The binder covers a surface of its target, a bacterial YafQ family toxin from a type II toxin-antitoxin system, where a helix presents nonpolar side chains among charged ones and a neighboring loop leads into a short helical turn.

Target sequence: MRRAKYTTRFSKDLKREGKSPNNKELELRLQPIIDLLCEDQELPPQLHDHALIGEFLGWRELHVKPDLLLIYKKVGEEWLELLRLGSHSEIFG

The binder is a nanobody, and its starting sequence is: QLQLVESGGGLVQPGGSLRLSCEASGFDFSGNTMGWYRQAPGKQRELVAFIRSDGSTNYADSVKGRFTISRDNAKNTVYLQMNSLRPEDTAIYYCATAMLDYSSGDPVKAYWGKGTPVTVSS

Here is the predicted structure of the unmutated complex.
């Protein structure tokens, strides 16, 4: 089982996104997804999990909901690094 | 059916301590992150702490060093030990968990207990 690392940028993203009225209790609502990732369990296909390419090689993206993306990276067998949280335009725009 | 039942709230003087308990049923408790939230009158519900299945924890800055979250998987129970209580800790405290649920418009559904009130007053 991996341990989750909240990067500084992810923590700022989480605070920003949690202020939206559409994202109440976002910290709690992310936990089932983080649990699956830490346990290396198969993800529901609705998360649309996939590898990123180009300058983001080695990073992965999934959709918490249609326009709320979680960007993460698994490091070895021990860590899950949470990198970004936000809309596509916020992260990539 | 998923149930979360909090207990242990009450009236306490500043500097005092309380231990909250939450008994859980109707889901795989040991595989899920559990959390405590609180809501003071006229304020939004805010995170207090959560504890993951591996025992790792996260705390709101306002409670670090004073509150300790723990779990007992054999009893399906999560605890919040609250020490050095202050009047600003006065709130209803809620046990919480979340699950993926693609059968509704909200894919990550939160579940809440009814809450246990905590009052810190001189």
């Amino acid at each position: 089982m991996r341990r989750a690392k909240y990067t500084t940028r992810f923590s700022k993203d989480l605070k920003r996104e949690g202020k939206s009225p559409n994202n109440k209790e976002l910290e709690l609502r992310l936990q089932p997804i983080i649990d699956l990732l830490c346990e290396d369990q198969e993800l529901p296909p609705q998360l649309h999990d996939h590898a990123l390419i180009g300058e983001f090689l080695g990073w992965r993206e999934l959709h918490v909901k249609p326009d709320l993306l979680l960007i993460y990276k698994k490091v070895g067998e021990e860590w899950l690094e949470l990198l970004r949280l936000g809309s596509h335009s916020e992260i990539f725009g | 059916q998923l149930q979360l039942v909090e207990s242990g709230g009450g009236l306490v003087q500043p500097g005092g301590s309380l231990r909250l308990s939450c008994e859980a049923s109707g889901f795989d408790f040991s595989g899920n992150t559990m959390g405590w939230y609180r809501q003071a009158p006229g304020k939004q519900r805010e995170l207090v702490a959560f504890i993951r299945s591996d025992g790792s924890t996260n705390y709101a800055d306002s409670v670090k060093g004073r509150f300790t979250i723990s779990r007992d998987n054999a009893k399906n129970t999560v605890y919040l030990q609250m020490n050095s209580l202050r009047p600003e800790d006065t709130a209803i405290y809620y046990c919480a968990t979340a699950m993926l649920d693609y059968s509704s418009g909200d894919p990550v559904k939160a579940y809440w207990g009814k809450g246990t009130p905590v009052t810190v007053s001189s």

Residues are numbered sequentially along each chain, without an antibody numbering scheme. All structures and binding effects described here are computed rather than measured.

In the starting model, nanobody framework residues Y37 and W112 rest against target E25 and L28. From the binding loops CDR1 and CDR2, T33 and R52 engage target Q31 and D35. The long CDR3 loop lays A98, L100, Y102 and V108 across the target from L28 to Q46, while its D106 forms a salt bridge with target R29.

Each mutant is made from the running best, initially the starting design, and compared with it. Changes carry forward only when the mutant is superior by the score.

## Mutant 1: positions 53, 99 and 100

Changing S to K at position 53, M to L at position 99 and L to I at position 100 gives a mutant predicted to bind better, which becomes the running best. In CDR2, S53 only grazes the target, whereas the longer, positive K53 forms a salt bridge with target E39. In CDR3, I100 keeps target P44 and exchanges I33 for P32 and L36, while L99 makes no lasting contact. Binder Y102 gains hydrogen bonds to target E42 and Q46. This mutant alone cannot divide the credit among its changes.

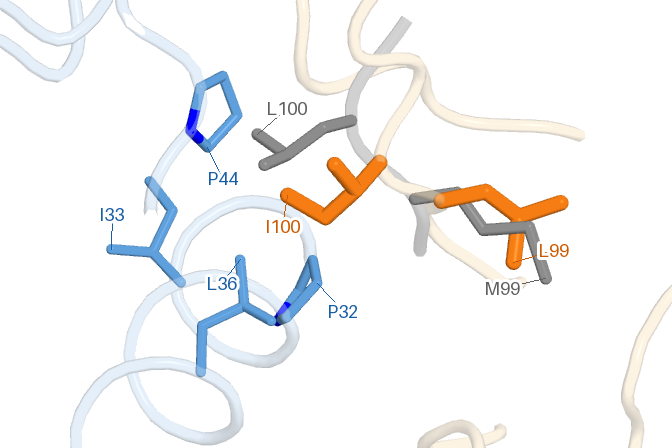
L to I at position 100 and M to L at position 99, with old side chains gray, new ones orange and target P32, I33, L36 and P44 blue. Throughout, dashed lines are the polar contacts of just the one model drawn; some don't hold up in repeat predictions, and the text doesn't count them.

## Mutant 2: position 107

With P to G at position 107, the mutant is superior by the score, and the change is kept. Glycine gives up most of proline's packing against target P44, Q46 and L47, while binder Y102 gains contact with target P45 and loses its hydrogen bond to E42. A more flexible backbone may let CDR3 settle more favorably.

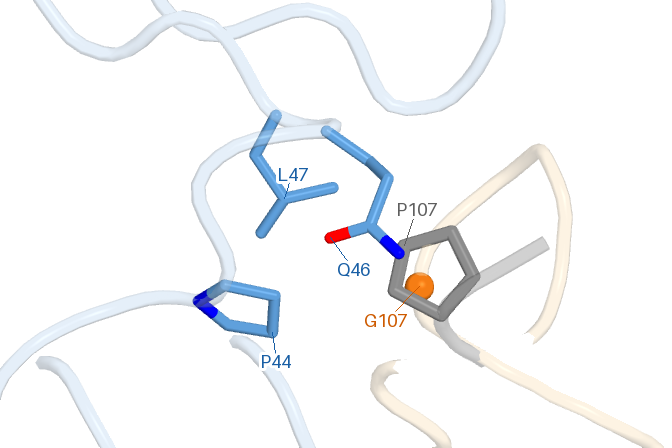
P to G at position 107, beside target P44, Q46 and L47.

## Mutant 3: positions 52, 109 and 110

Together, R to L at position 52, K to D at position 109 and A to R at position 110 make predicted binding far worse. L52 cannot hydrogen-bond to target Q31, and D109 has no stable partner. R110 forms a salt bridge with target E25 but brings positive charge close to target R29. The nanobody shifts, and its V108 loses a backbone hydrogen bond to R29. Any of the changes could contribute.

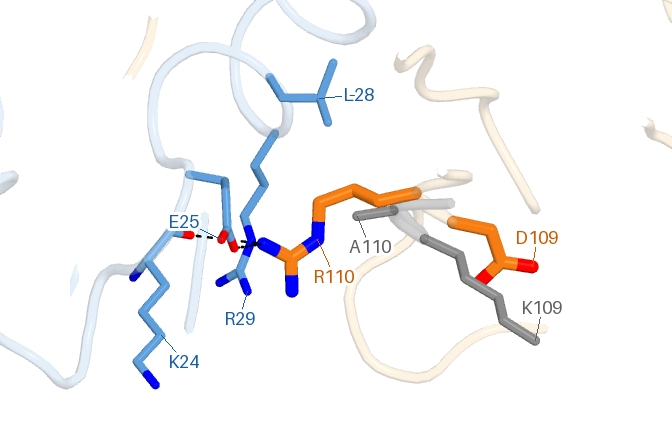
A to R at position 110 and K to D at position 109, with target K24, E25, L28 and R29.

## Mutant 4: position 52

Changing R to Q at position 52 leaves predicted binding about the same, so R52 stays. Glutamine preserves the hydrogen bond from CDR2 to target Q31, suggesting that a polar group suffices here without a positive charge.

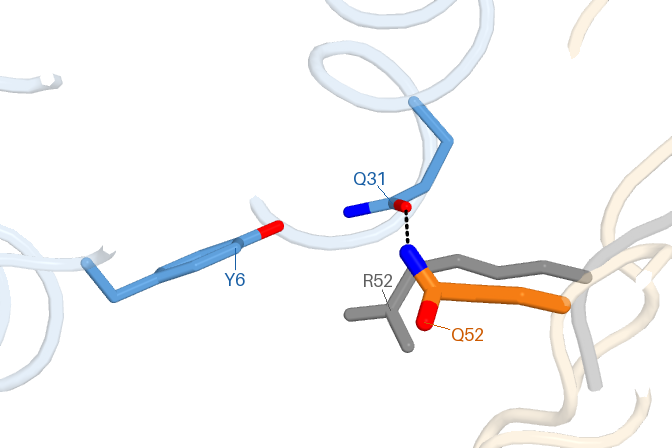
R to Q at position 52, near target Y6 and Q31.

## Mutant 5: positions 100, 104 and 105

A mutant combining I to W at position 100, S to N at position 104 and G to N at position 105 is far inferior by the score. Tryptophan extends the packing to target I33 and L47, but neither asparagine holds a contact, and the backbone hydrogen bonds from binder positions 102 and 104 to target Q46 disappear. The large ring or the asparagines may distort the loop.

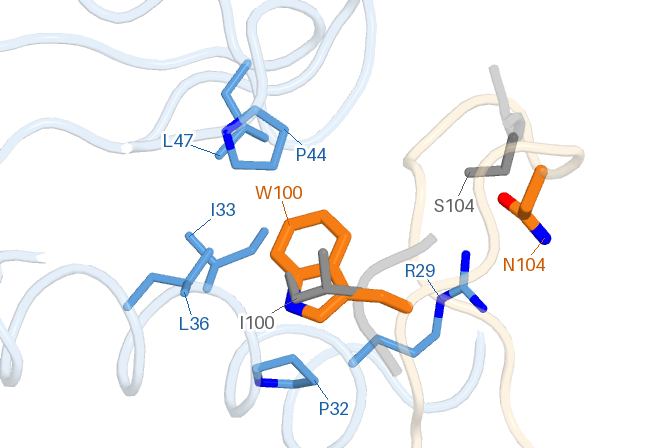
I to W at position 100 and S to N at position 104, with target R29, P32, I33, L36, P44 and L47.

## Mutant 6: position 104

After a change of S to I at position 104, the nanobody is predicted to bind worse. Either residue makes the backbone hydrogen bond to target Q46, so the contacts do not explain the loss. A small polar side chain may simply suit this part of CDR3.

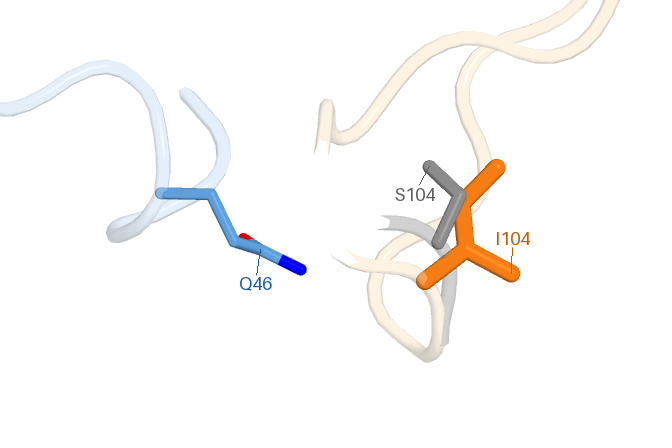
S to I at position 104, next to target Q46.

## Mutant 7: position 106

Predicted binding is far worse with D to K at position 106. Aspartate pairs with target R29, whereas lysine finds no lasting partner, plausibly because R29 and nearby target K65 repel its positive charge. Elsewhere in CDR3, Y102 loses contact with target P45 and S104 loses its hydrogen bond to target Q46.

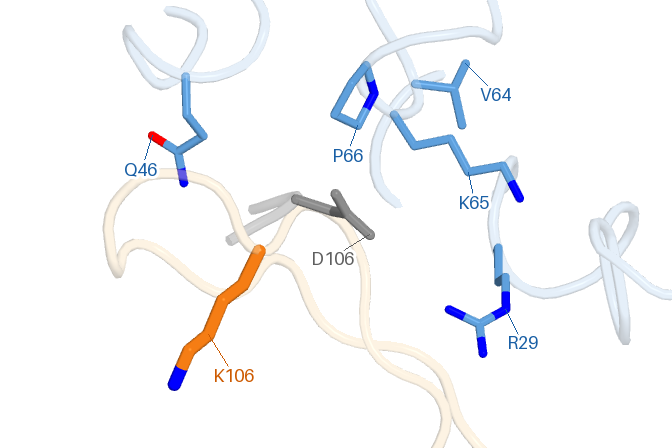
D to K at position 106, among target R29, Q46, V64, K65 and P66.

## Mutant 8: position 105

Changing G to P at position 105 yields a mutant superior by the score, and it becomes the running best. Both residues merely brush target Q46, but the neighboring binder residue D106 now packs against target K65. Proline restricts backbone rotation, so it may hold CDR3 in a useful shape.

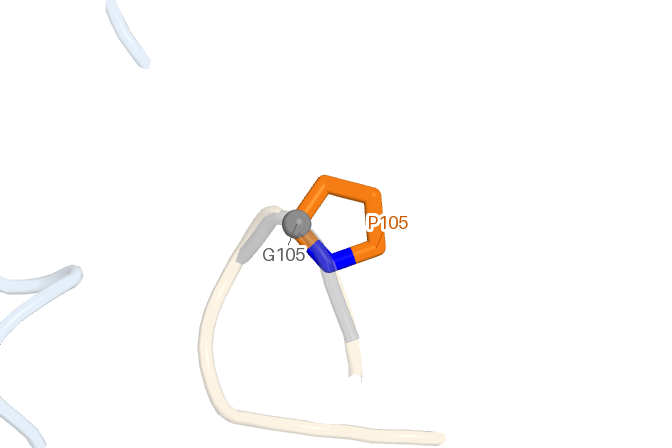
G to P at position 105, with no target residue near enough to be drawn.

## Mutant 9: position 53

With K to L at position 53, the design is inferior by the score. Leucine lies against target M1 and D35 but gives up the salt bridge to E39. Binder T33 regains hydrogen bonds to target D35, while binder Q44, L47 and D106 lose packing. The new contacts apparently do not replace the charge pair on this acidic patch.

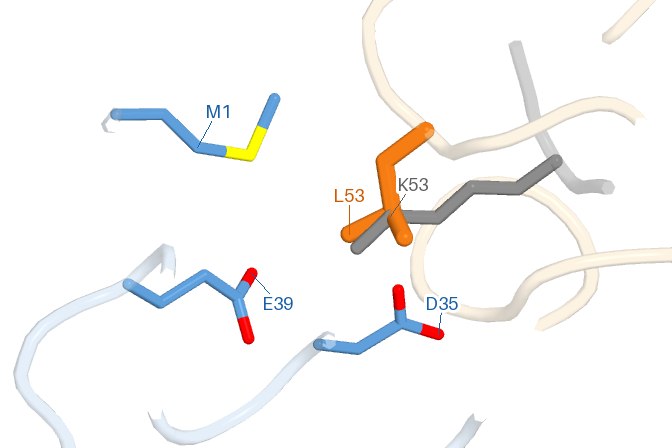
K to L at position 53, with target M1, D35 and E39.

## Mutant 10: positions 100, 107 and 109

This mutant carries I to V at position 100, G to N at position 107 and K to R at position 109, and it is predicted to bind far worse. The shorter V100 keeps target P32 but no longer reaches L36 or P44. N107 adds packing with target L47 and a hydrogen bond to the V64 backbone, while R109, like lysine, only skims target R29. Binder Y102 and S104 also lose contacts. Poorer filling at 100 and an altered loop at 107 are both plausible causes.

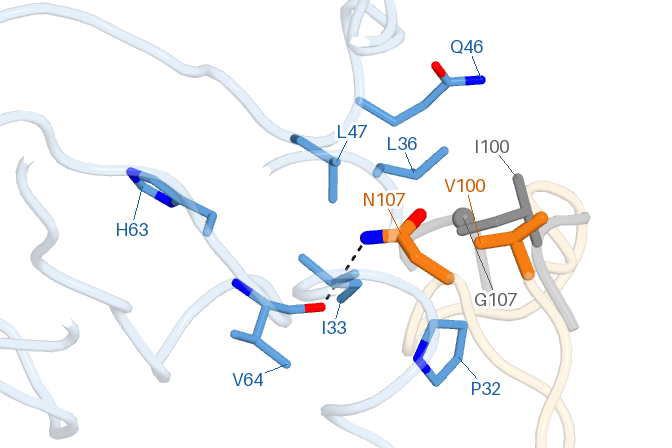
I to V at position 100 and G to N at position 107, with target P32, I33, L36, Q46, L47, H63 and V64.

## Mutant 11: position 97

Changing T to M at position 97 makes the design far inferior by the score. Both residues, at the base of CDR3, scarcely meet target L28, and the only contact lost is between binder D106 and target K65. That hardly explains so large an effect; the longer side chain may disturb the nanobody's own structure.

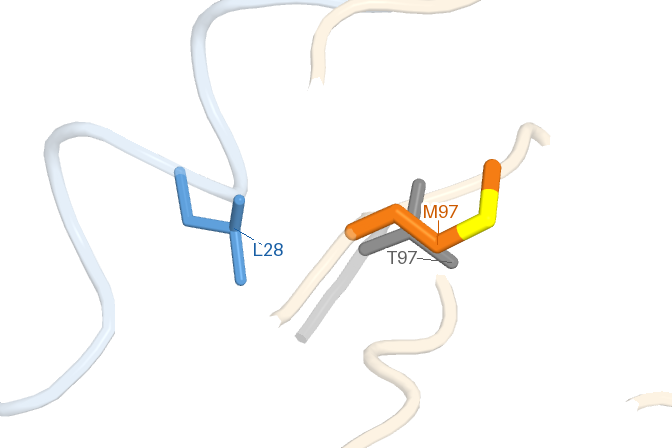
T to M at position 97, near target L28.

## Mutant 12: position 110

The mutant with A to K at position 110 is predicted to bind worse. Alanine sits lightly between target E25 and R29. Lysine forms a salt bridge with E25 but approaches the like charge of R29, and hydrogen bonds from binder V108 to R29 and binder W112 to E25 are lost. As with arginine in mutant 3, a long positive side chain seems to cost more here than it gains.

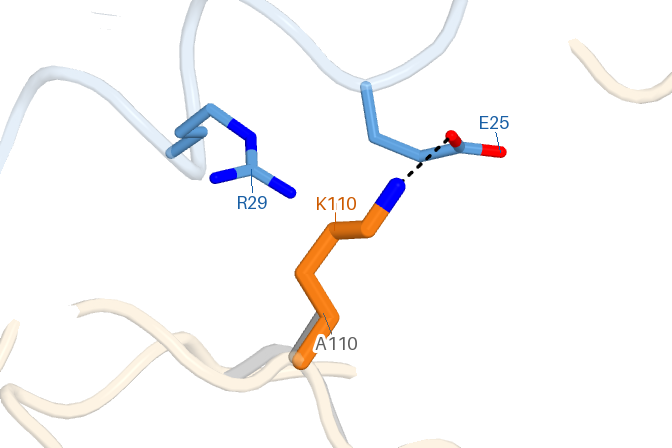
A to K at position 110, beside target E25 and R29.

## Mutant 13: position 53

A change of K to T at position 53 proves inferior by the score. Short and uncharged, threonine only grazes target M1 and E39. As in mutant 9, the salt bridge goes and renewed hydrogen bonds between binder T33 and target D35 fail to compensate, strengthening the inference that lysine's pairing with E39 matters.

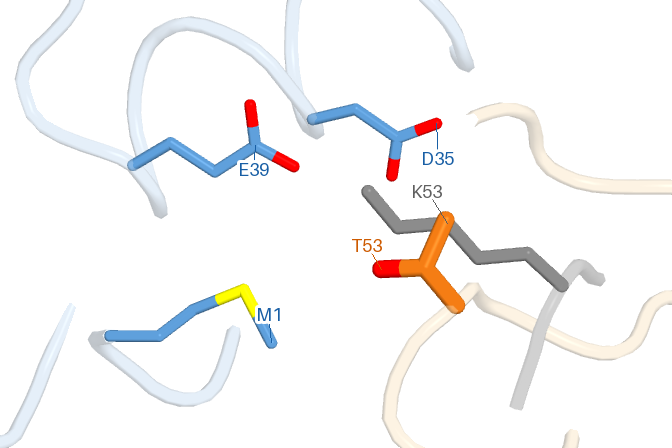
K to T at position 53, near target M1, D35 and E39.

## Mutant 14: positions 52, 99 and 107

Combining R to L at position 52, L to Y at position 99 and G to H at position 107 makes predicted binding far worse. L52 touches target Q31 without the hydrogen bond, Y99 remains marginal to target P32, and H107 leans on target Q46. Binder Q44, F50 and Y102 lose packing. Mutant 3 shares L52 and the loss at F50, which makes that leucine suspect, although neither mutant isolates it.

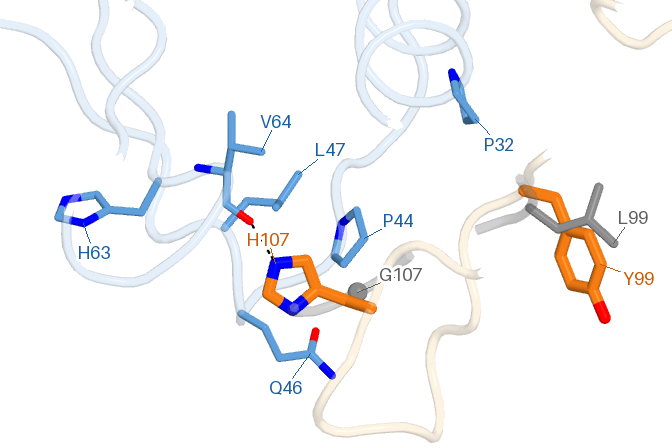
G to H at position 107 and L to Y at position 99, with target P32, P44, Q46, L47, H63 and V64.

## Mutant 15: position 106

With D to T at position 106, the mutant is about level with the running best by the score, and D106 stays. Threonine replaces the salt bridge to target R29 with a hydrogen bond and still rests against target K65. Read with mutant 7, this suggests that the site accepts negative or neutral polar groups but disfavors positive ones.

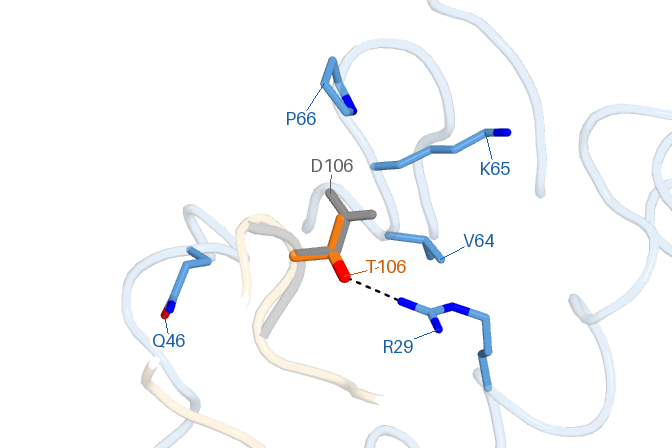
D to T at position 106, among target R29, Q46, V64, K65 and P66.

## Mutant 16: position 100

Changing I to L at position 100 restores the starting residue, and the mutant is predicted to bind worse. Both isomers contact target P32, L36 and P44, so the cause is not obvious, although binder W112 loses its hydrogen bond to target E25. Isoleucine branches nearer the backbone and may fit this patch more closely, which would give it a share in the gain of mutant 1.

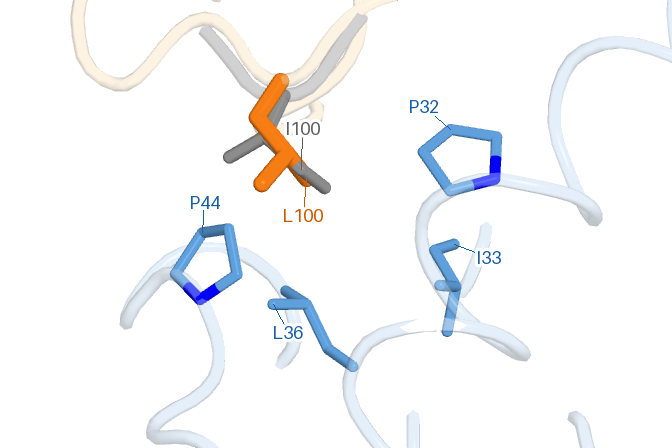
I to L at position 100, with target P32, I33, L36 and P44.

## Mutant 17: position 33

Predicted binding is essentially unchanged by T to V at position 33, so T33 stays. Valine, similar in shape, keeps the CDR1 contact with target Q31 and adds L28, suggesting that the hydroxyl is dispensable. The hydrogen bond from binder W112 to target E25 is lost here too, so that loss alone is unlikely to explain mutant 16.

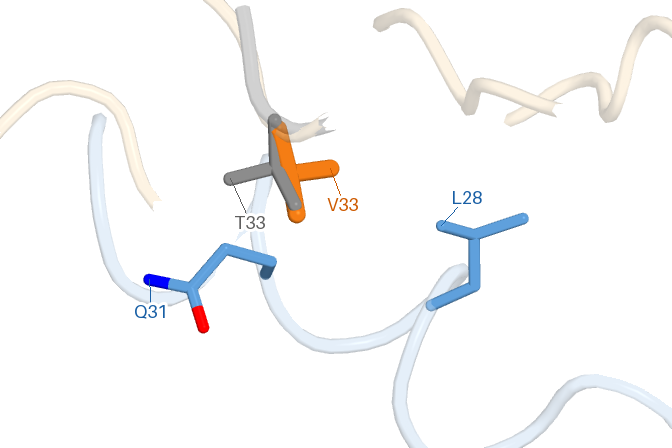
T to V at position 33, beside target L28 and Q31.

## Mutant 18: position 108

The mutant with V to Y at position 108 is far inferior by the score. Valine lies against target R29 and I33 and makes a backbone hydrogen bond to R29. Tyrosine retains only the packing with R29, perhaps because its ring is too large to let CDR3 sit close to the helix.

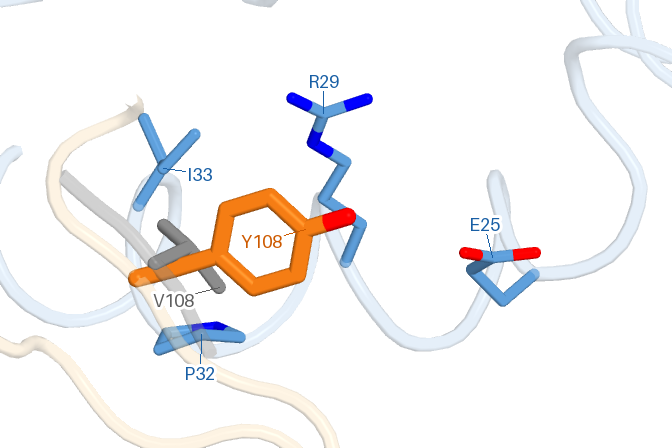
V to Y at position 108, with target E25, R29, P32 and I33.

## Mutant 19: positions 33, 100 and 109

With T to D at position 33, I to L at position 100 and K to V at position 109, the nanobody is predicted to bind far worse. D33 still touches target Q31 but places negative charge near target D35. L100 keeps the same partners, and V109 remains peripheral to target R29. Leucine alone carries a smaller penalty in mutant 16, so repulsion at 33 may add to it, though an effect of V109 cannot be excluded.

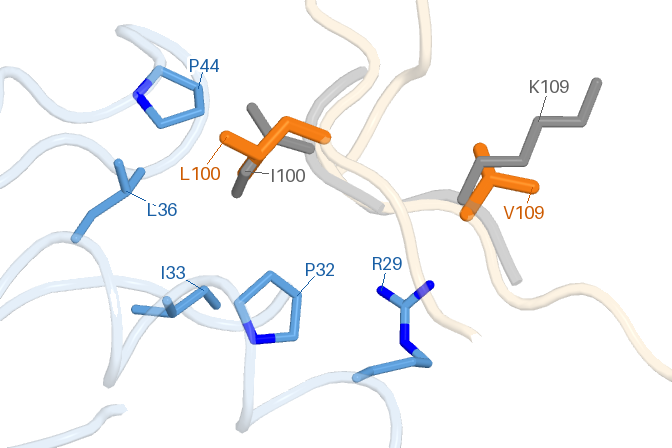
I to L at position 100 and K to V at position 109, with target R29, P32, I33, L36 and P44.

## The final design and what the target favors

The best design overall is mutant 8, which has a confidently modelled interface and is predicted to bind far better than the start. It carries S to K at position 53, M to L at position 99, L to I at position 100, G to P at position 105 and P to G at position 107.

Final sequence: QLQLVESGGGLVQPGGSLRLSCEASGFDFSGNTMGWYRQAPGKQRELVAFIRKDGSTNYADSVKGRFTISRDNAKNTVYLQMNSLRPEDTAIYYCATALIDYSSPDGVKAYWGKGTPVTVSS

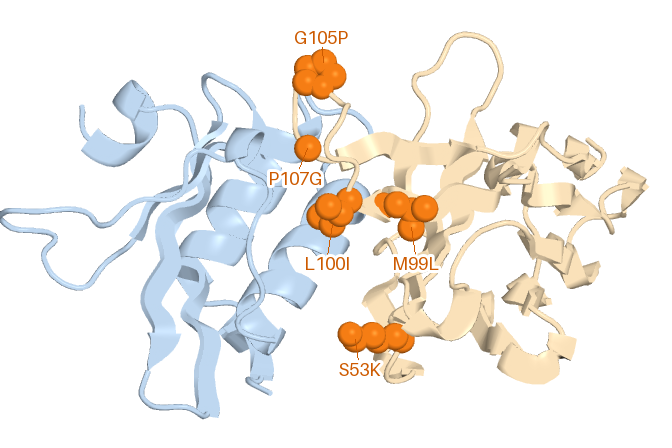
The whole final complex, with the target pale blue, the binder pale orange and side chains that differ from the start as orange spheres.

The predictions favor a closely fitted nonpolar center: isoleucine at binder position 100 against target P32, L36 and P44, and compact valine at 108 against target R29 and I33. Binder Y102 and S104 hold target Q46 through backbone hydrogen bonds, while proline at 105 and glycine at 107 seem to help through loop shape. Binder Y37, Q44, L47, F50, A98 and W112 complete the interface but, like Y102, are never varied.

Around that center, the predictions favor lysine at binder position 53 opposite target E39, a hydrogen-bonding R or Q at 52 for target Q31, D or T at 106 for target R29, and small, uncharged T or V at 33.

They disfavor positive charge at binder positions 106 and 110, both near target R29, as well as methionine at 97, isoleucine at 104 and tyrosine at 108. Combined changes also warn, less certainly, against an acid at 33, leucine at 52, a larger or smaller residue at 100 and replacing glycine at 107. On this surface, the predictions favor preserving the fit and backbone hydrogen bonds of CDR3 over adding contacts with bigger side chains.